The target is a bacterial polymerase nucleotidyl transferase domain-containing protein: MKNRYDRFLTDKERKGLQLFSHQLRQLLGDELQEIELFGSKVRGDSDQESDIDILIIVKSKDWRIHEEICGLAADINLDYDCNISPVIYSQEEYGKNRYFRTLFIQYIEREGIPL

The starting design is a 94-residue minibinder: SEKEIAKEMVRLLILVIILEVYGVDEEEKDEAIERLLELFVEAKRKGYDLERIFRLVERQGPRQIKQYRGRENFKKLFKLLLKIMEEAEEIVES

Here is the predicted structure of the unmutated complex.
Amino acid sequence: MKNRYDRFLTDKERKGLQLFSHQLRQLLGDELQEIELFGSKVRGDSDQESDIDILIIVKSKDWRIHEEICGLAADINLDYDCNISPVIYSQEEYGKNRYFRTLFIQYIEREGIPL
Amino acid sequence: SEKEIAKEMVRLLILVIILEVYGVDEEEKDEAIERLLELFVEAKRKGYDLERIFRLVERQGPRQIKQYRGRENFKKLFKLLLKIMEEAEEIVES
Repeated sequence: MKNRYDRFLTDKERKGLQLFSHQLRQLLGDELQEIELFGSKVRGDSDQESDIDILIIVKSKDWRIHEEICGLAADINLDYDCNISPVIYSQEEYGKNRYFRTLFIQYIEREGIPL
Repeated sequence: SEKEIAKEMVRLLILVIILEVYGVDEEEKDEAIERLLELFVEAKRKGYDLERIFRLVERQGPRQIKQYRGRENFKKLFKLLLKIMEEAEEIVES
């Protein structure tokens, strides 16, 4: 498969997500560990109203980081008329999910595409 | 602008939910609620389309708190928004 995450994205969704990814890296720096697209936009069973599901792994469990990420996503959604929907874990939280092999982790490992 | 007010409202609603989920900082949560009231009053006084602003906020709220059982938390948020809108109308009309 081509290593392009935007296969099932509209032009507006692509631009919004590119801006989101770029600004998120600037906002978080080394705090940002991983950003991946998953869900219906990867599988190809989406429509224009479907969420753009984004996994974000950060170093720290910090509510301020969560608020900043969600705020950025909301800003871009309103500006670009898209539906970025973040799922945010610290490294510790994600590690626990992987250890217990939750259903969510199984989906991510099967279909997640790094941005 | 209507969009800029909507953005700030969405950020404040996200903040309220995240603080509630983390179980911290009741003072900051109260301040965010007061700021939401101020924004509704401002929008009302400027003659902005409150229905449009409310729809923008409603579309983004559940999406940004999806991992925190978004539907359940959005019902709580929706009740809060309705109370704030009613209070803002009373302030403007007085």

The site centers on a target helix that runs from the aromatic W63 and H66, past C70 and A74, to D75, L78 and D79. Beside it lie a strand spanning I84 to I88 and an acidic patch at D51 and D53. Binder helix 1 follows the target helix, while helix 3 reaches toward the strand and the acidic patch.

All structures and outcomes here are computed, with binding judged by scoring modelled interfaces rather than by experiment. Each mutant is compared with the reference, meaning the best design so far.

Q: What does I18V+Q60K+R63P do? I18, in helix 1, rests against target W63, H66 and E67. In helix 3, Q60 hydrogen-bonds to target N77, and R63 forms a salt bridge with target D51 while lying along N83 to S85.

A: The predicted effect is neutral, so the starting design remains the reference. V18 keeps the same partners and P63 loses contact, while K60 finds a salt bridge to target D81 and a hydrogen bond to N83. Gains and losses may cancel.

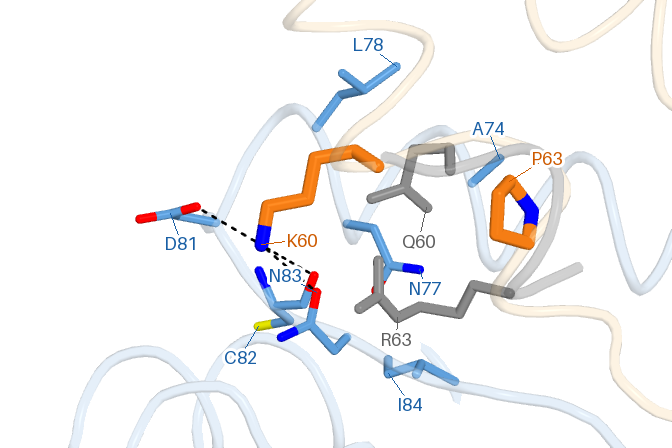
Q60K and R63P near target N77, D81 and N83, with old side chains gray, new ones orange and target residues blue. Here and below, any dashes link polar atoms that lie close in one sampled model; the description keeps to bonds found in a majority of the models.

Q: What about R63G alone, which removes the side chain that reaches target D51?

A: This mutant is expected to be a weaker binder. Glycine retains the backbone hydrogen bond to target S85, but the salt bridge and strand packing disappear, apparently without enough compensation.

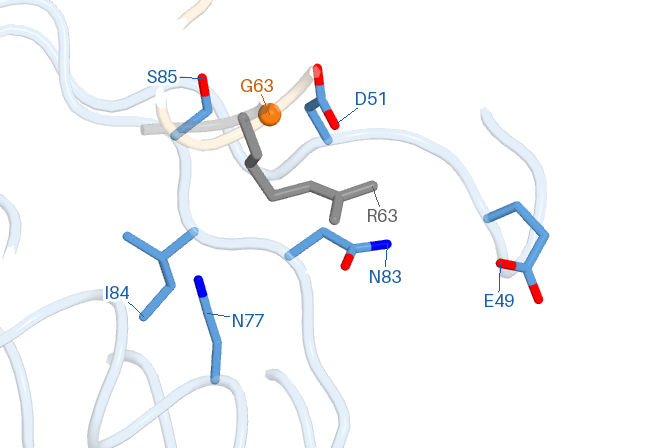
R63G beside target D51, N83, I84 and S85.

Q: Does E93N matter? E93 sits in helix 4 and has no steady partner on the target.

A: Predicted affinity is about the same. The asparagine makes no contact either, as suits a position away from the interface.

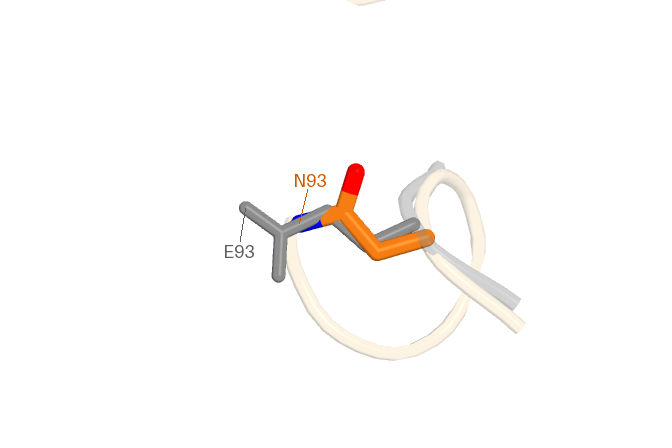
E93N, with no target residue close enough to draw.

Q: Binder K66, in helix 3, pairs with target D51 and D53. How does K66R compare?

A: The two are level by the score. Arginine keeps the D53 salt bridge and exchanges the one to D51 for hydrogen bonds with target S85, plausibly an even trade.

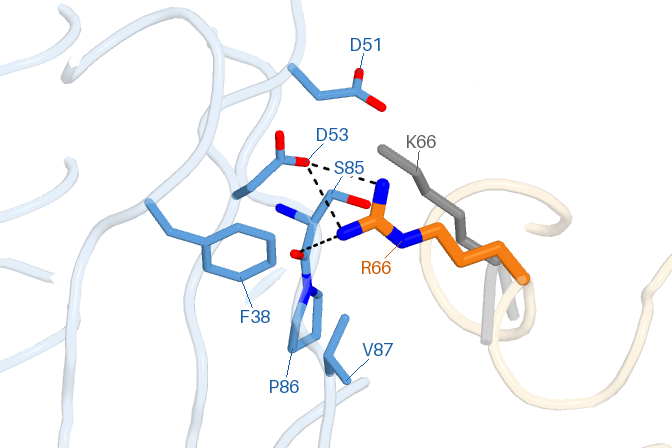
K66R with target D51, D53 and S85.

Q: L19, in binder helix 1, leans on target W63. What happens with L19V?

A: No real change in affinity is expected. Valine still reaches the tryptophan, so a smaller hydrophobic side chain seems sufficient.

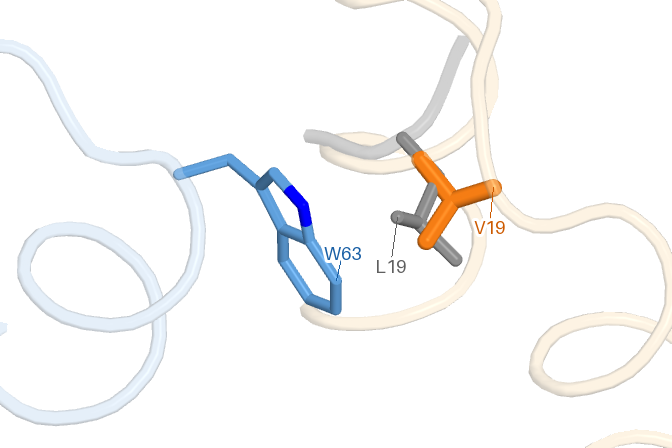
L19V next to target W63.

Q: R63F puts an aromatic ring where arginine meets target D51 and the strand. What follows?

A: The predicted effect is negative. Phenylalanine finds no lasting contact, and binder Y22 also leaves target K61 and D62. An uncharged ring probably has little to offer this polar, acidic patch.

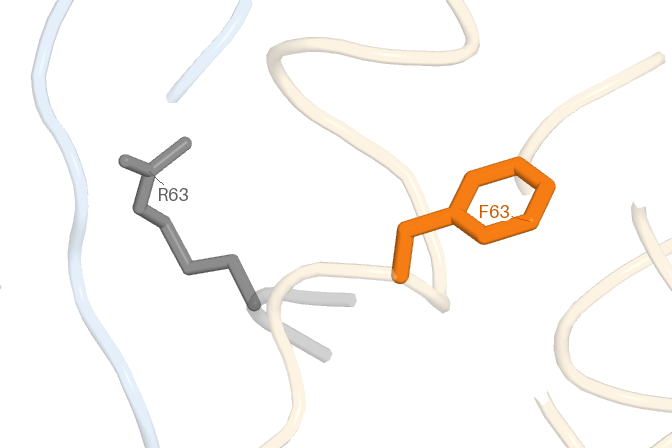
R63F, with the old binder overlaid on the new pose and no target residue near enough to draw.

Q: What does L56K do to a helix 3 position that touches target L78?

A: It is expected to enhance affinity, and this mutant becomes the reference. Lysine still lies against L78, while binder K3 gains a salt bridge to target D79 and binder Q64 reaches target A73. Lysine's long carbon chain may preserve the packing while its charge suits the acidic surroundings.

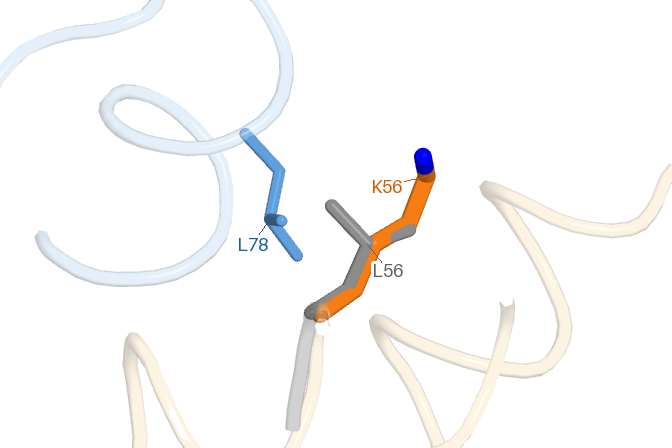
L56K beside target L78.

Q: With L56K in place, how does V24L+R63E+Q67H fare? Loop residue V24 touches target W63, and R63 pairs with target D51. Q67, in helix 3, rests on target V87 and hydrogen-bonds to the I88 backbone.

A: It is far inferior by the score. L24 still meets W63, but E63 only grazes target S85 and H67 loses hold of the strand. The helix 3 replacements are the likely cause, though their shares cannot be separated.

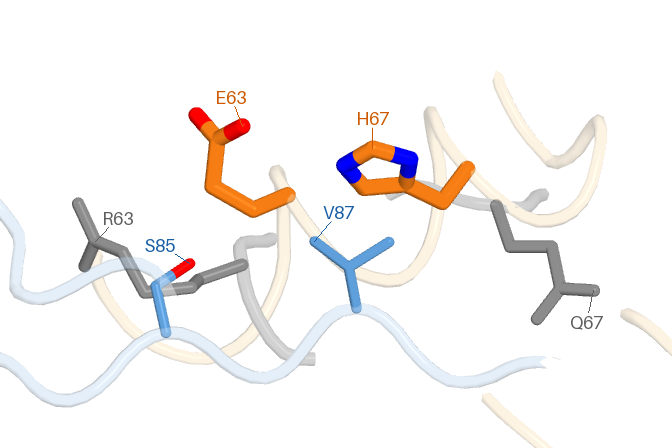
R63E and Q67H near target S85 and V87, with the old binder overlaid on the new pose.

Q: And V24I+K66R+Q67M? The original residues contact target W63, the D51 and D53 pair, and the strand at V87 and I88, respectively.

A: A much weaker binder is expected. I24 stays on W63, but neither R66 nor M67 holds a target contact. K66R was tolerated earlier, which points toward Q67M or the combination: methionine cannot reproduce glutamine's hydrogen bond to the backbone.

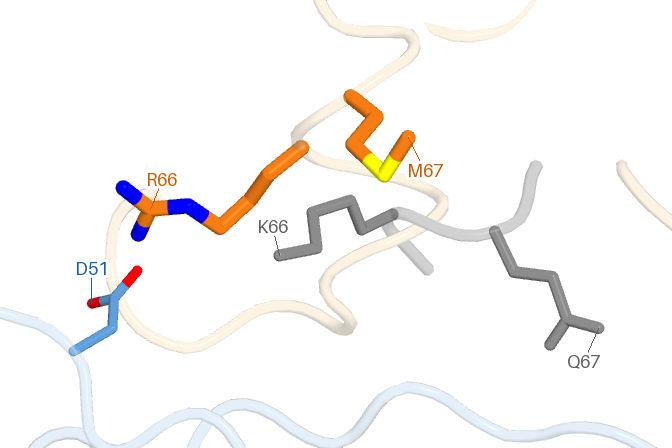
Q67M and K66R with target D51, the old binder superimposed on the new pose.

Q: What does R63F do now that the reference carries L56K? The arginine still engages target D51 and N83 to S85.

A: The predicted effect is strongly negative. Once more F63 has no steady partner, and binder Y22 loses contacts at the other end of the site. That pattern suggests the replacement disturbs how the whole binder sits.

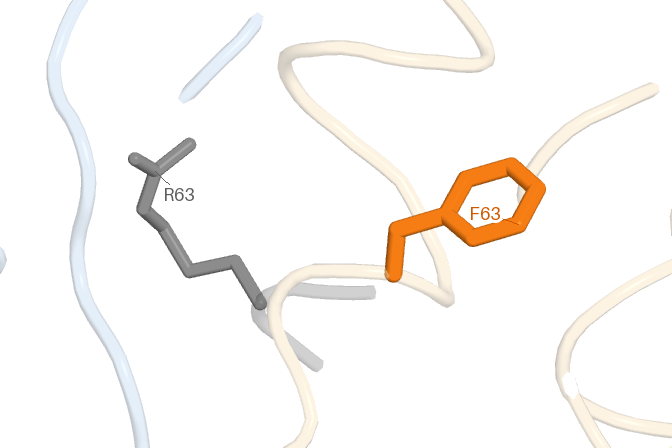
R63F in an overlay of the old binder on the new pose, with no target residue in drawing range.

Q: K3, early in binder helix 1, touches target L78 and pairs with D79. What is the effect of K3L?

A: The mutant ties with the reference by the score. Leucine keeps the L78 contact and gives up the salt bridge, so that peripheral charge pair probably contributes little.

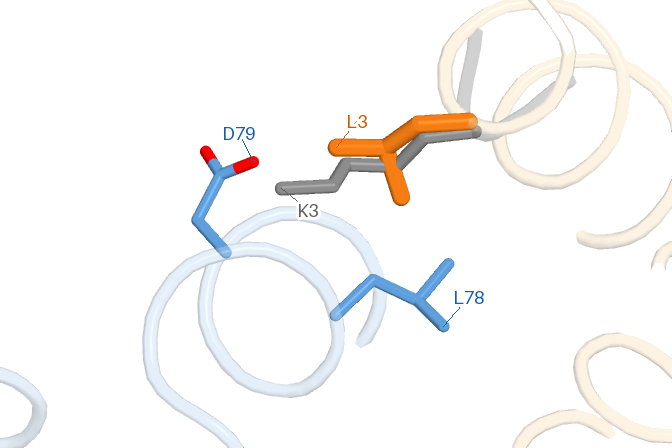
K3L beside target L78 and D79.

Q: How about R11M+R59K+Q60Y? R11, in helix 1, pairs with target D75 and hydrogen-bonds to the G71 backbone. In helix 3, R59 pairs with target E49 and Q60 hydrogen-bonds to target N77.

A: Together they are expected to reduce affinity sharply. M11 merely rests on G71, while K59 and Y60 turn their polar groups to target D81. The new links apparently cannot replace those to D75, G71, E49 and N77, but no single replacement can be blamed.

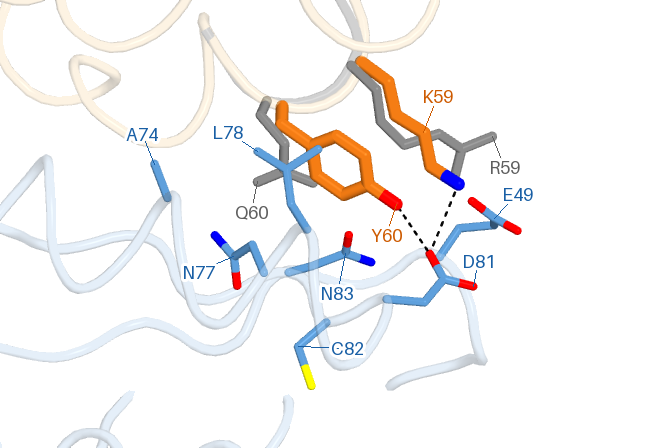
Q60Y and R59K among target E49, N77, L78 and D81.

Q: Binder Q64, in helix 3, sits against target C70, A73 and A74 and hydrogen-bonds to the I84 backbone. What does Q64V change?

A: Predicted affinity hardly moves, and the reference keeps its glutamine. Valine contacts both alanines but loses C70 and the hydrogen bond, while binder Y22 slips from target K61, D62 and H66. A good hydrophobic match may offset those losses.

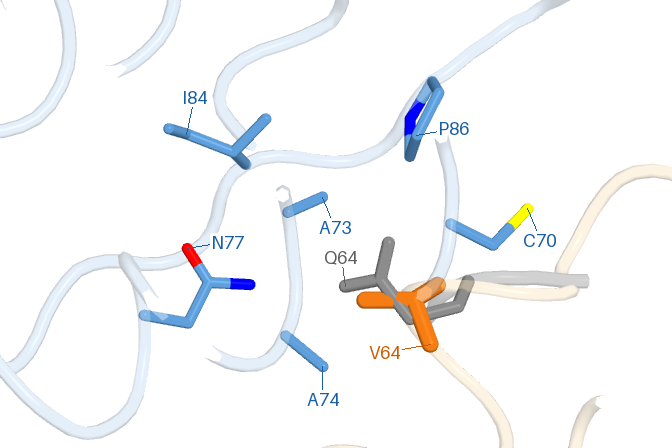
Q64V facing target C70, A73, A74 and I84.

Q: What comes of L15M+R63E+Q67N? L15, in helix 1, touches target W63 and E67, while binder R63 and Q67 hold target D51 and the strand.

A: This mutant is expected to be a far weaker binder. M15 loses W63, the shorter N67 makes no steady contact, and E63 puts a negative charge close to D51. Repulsion and a lost grip on the strand are plausible contributors.

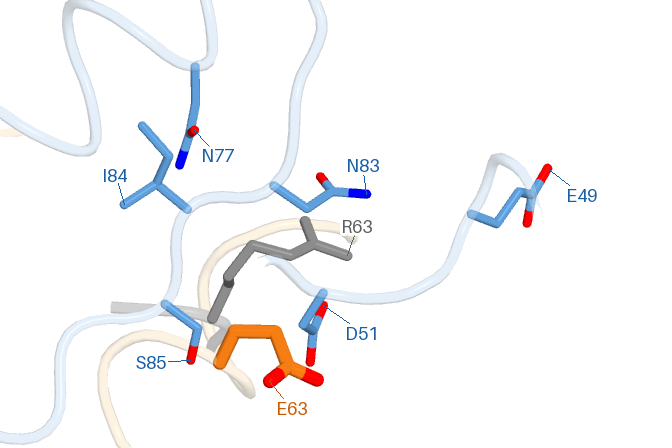
R63E near target E49, D51 and S85.

Q: How does Y22W+D25N+P62K compare? Y22, in helix 1, contacts target K61, D62 and W63 and hydrogen-bonds to H66. Binder D25, in a loop, and P62, in helix 3, have no steady target partners.

A: It is superior by the score, and all three replacements enter the reference. W22 lies against K61, D62, W63 and H66, N25 just brushes W63, and K62 makes no contact. The broader ring is an appealing explanation, but removing a helix proline or making the binder more positive could also help.

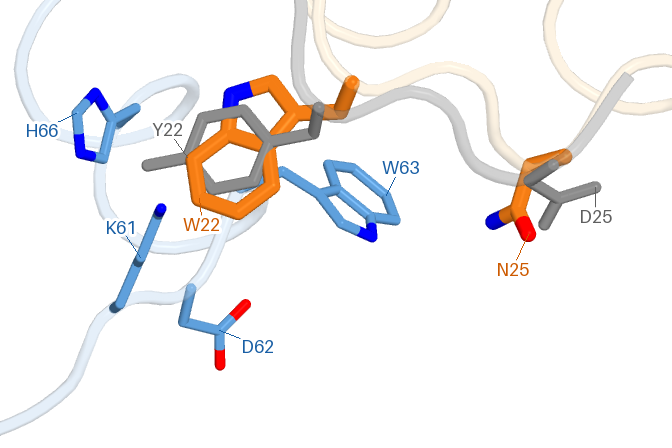
Y22W and D25N around target K61, D62, W63 and H66.

Q: Binder G70 lies in a loop, clear of the target. What does G70E do?

A: The predicted effect is negligible, and the replacement is not kept. Glutamate also stays out of contact, which probably explains why its charge is tolerated.

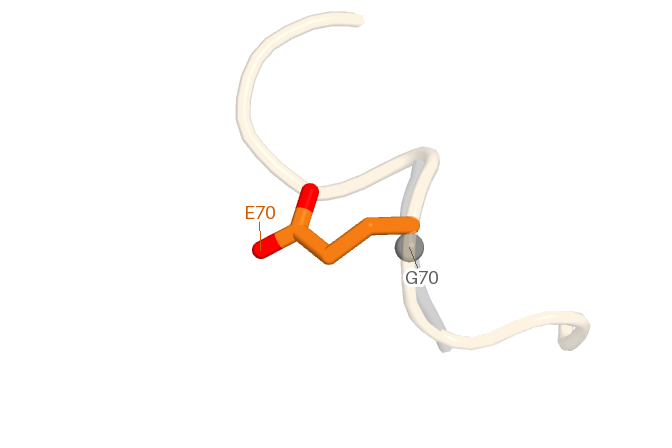
G70E, with no target residue near enough to show.

Q: What does Q64V do in the reference that carries W22? Here the glutamine touches target C70 and A74 and bonds to the I84 backbone.

A: This time it is expected to enhance affinity, and it joins the reference. Valine settles against C70, and binder V10 gains target L78, although other contacts are lost. The contacts do not clearly explain the gain, and the earlier tie suggests that it depends on the surrounding sequence.

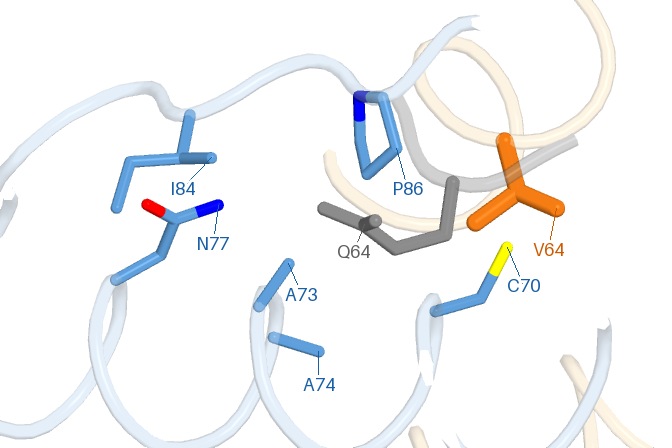
Q64V alongside target C70, A73, A74 and I84.

Q: What is the result of K7M+W22D+Y68D? K7, in helix 1, touches target D75 and L78 and pairs with D79. W22 covers target K61 to W63 and H66, and Y68, in helix 3, only skims that histidine.

A: A large drop in affinity is predicted. M7 keeps its packing without the salt bridge, D22 scarcely reaches W63, and D68 has no steady contact. Lost aromatic packing and extra negative charge facing an acidic target may both contribute.

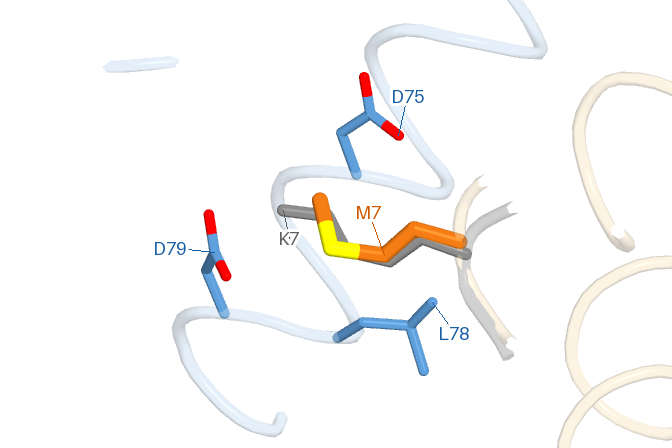
K7M beside target D75, L78 and D79.

The best design carries Y22W+D25N+L56K+P62K+Q64V. Its interface is modelled with confidence, and it is expected to be a much stronger binder than the starting design.

Its sequence is: SEKEIAKEMVRLLILVIILEVWGVNEEEKDEAIERLLELFVEAKRKGYDLERIFRKVERQGKRVIKQYRGRENFKKLFKLLLKIMEEAEEIVES

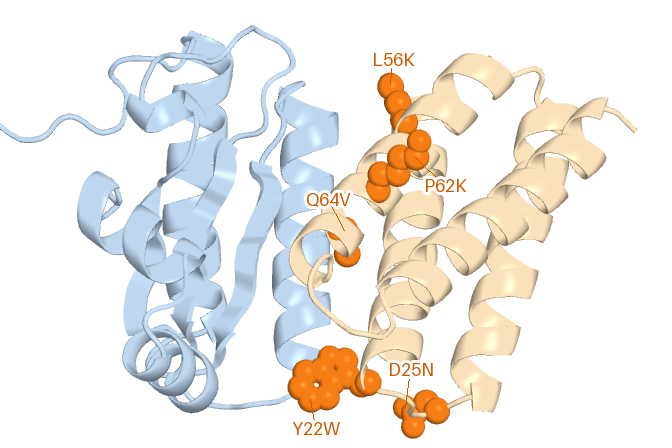
The final complex, with the target pale blue, the binder pale orange and side chains that differ from the start shown as orange spheres.

So what does this target want? Along binder helix 1, the predictions favor hydrophobic side chains at I14, L15, I18 and L19, covering the target helix from W63 to C70, with valine tolerated at 19 and, in one combination, at 18. A large aromatic suits binder position 22, although tryptophan was only tested alongside D25N and P62K. At the other end of that helix, the best design keeps K7 and R11 paired with target D79 and D75.

On helix 3, the predictions favor positive charge and well-placed hydrogen bonds. That means lysine at 56 by target L78, arginine at 63 facing target D51, and lysine or arginine at 66 facing target D53. Glutamines at 60 and 67 supply hydrogen bonds to target N77 and the I88 backbone, and a compact valine at 64 can help in a suitable background.

The models argue against glycine or phenylalanine at binder position 63. They also disfavor the combinations that put an acid at 63 or at 22 and 68, replaced Q67, or changed R11, R59 and Q60 together. Overall, the predictions favor a binder that covers target W63, holds the strand and meets the target's acidic residues with positive charge.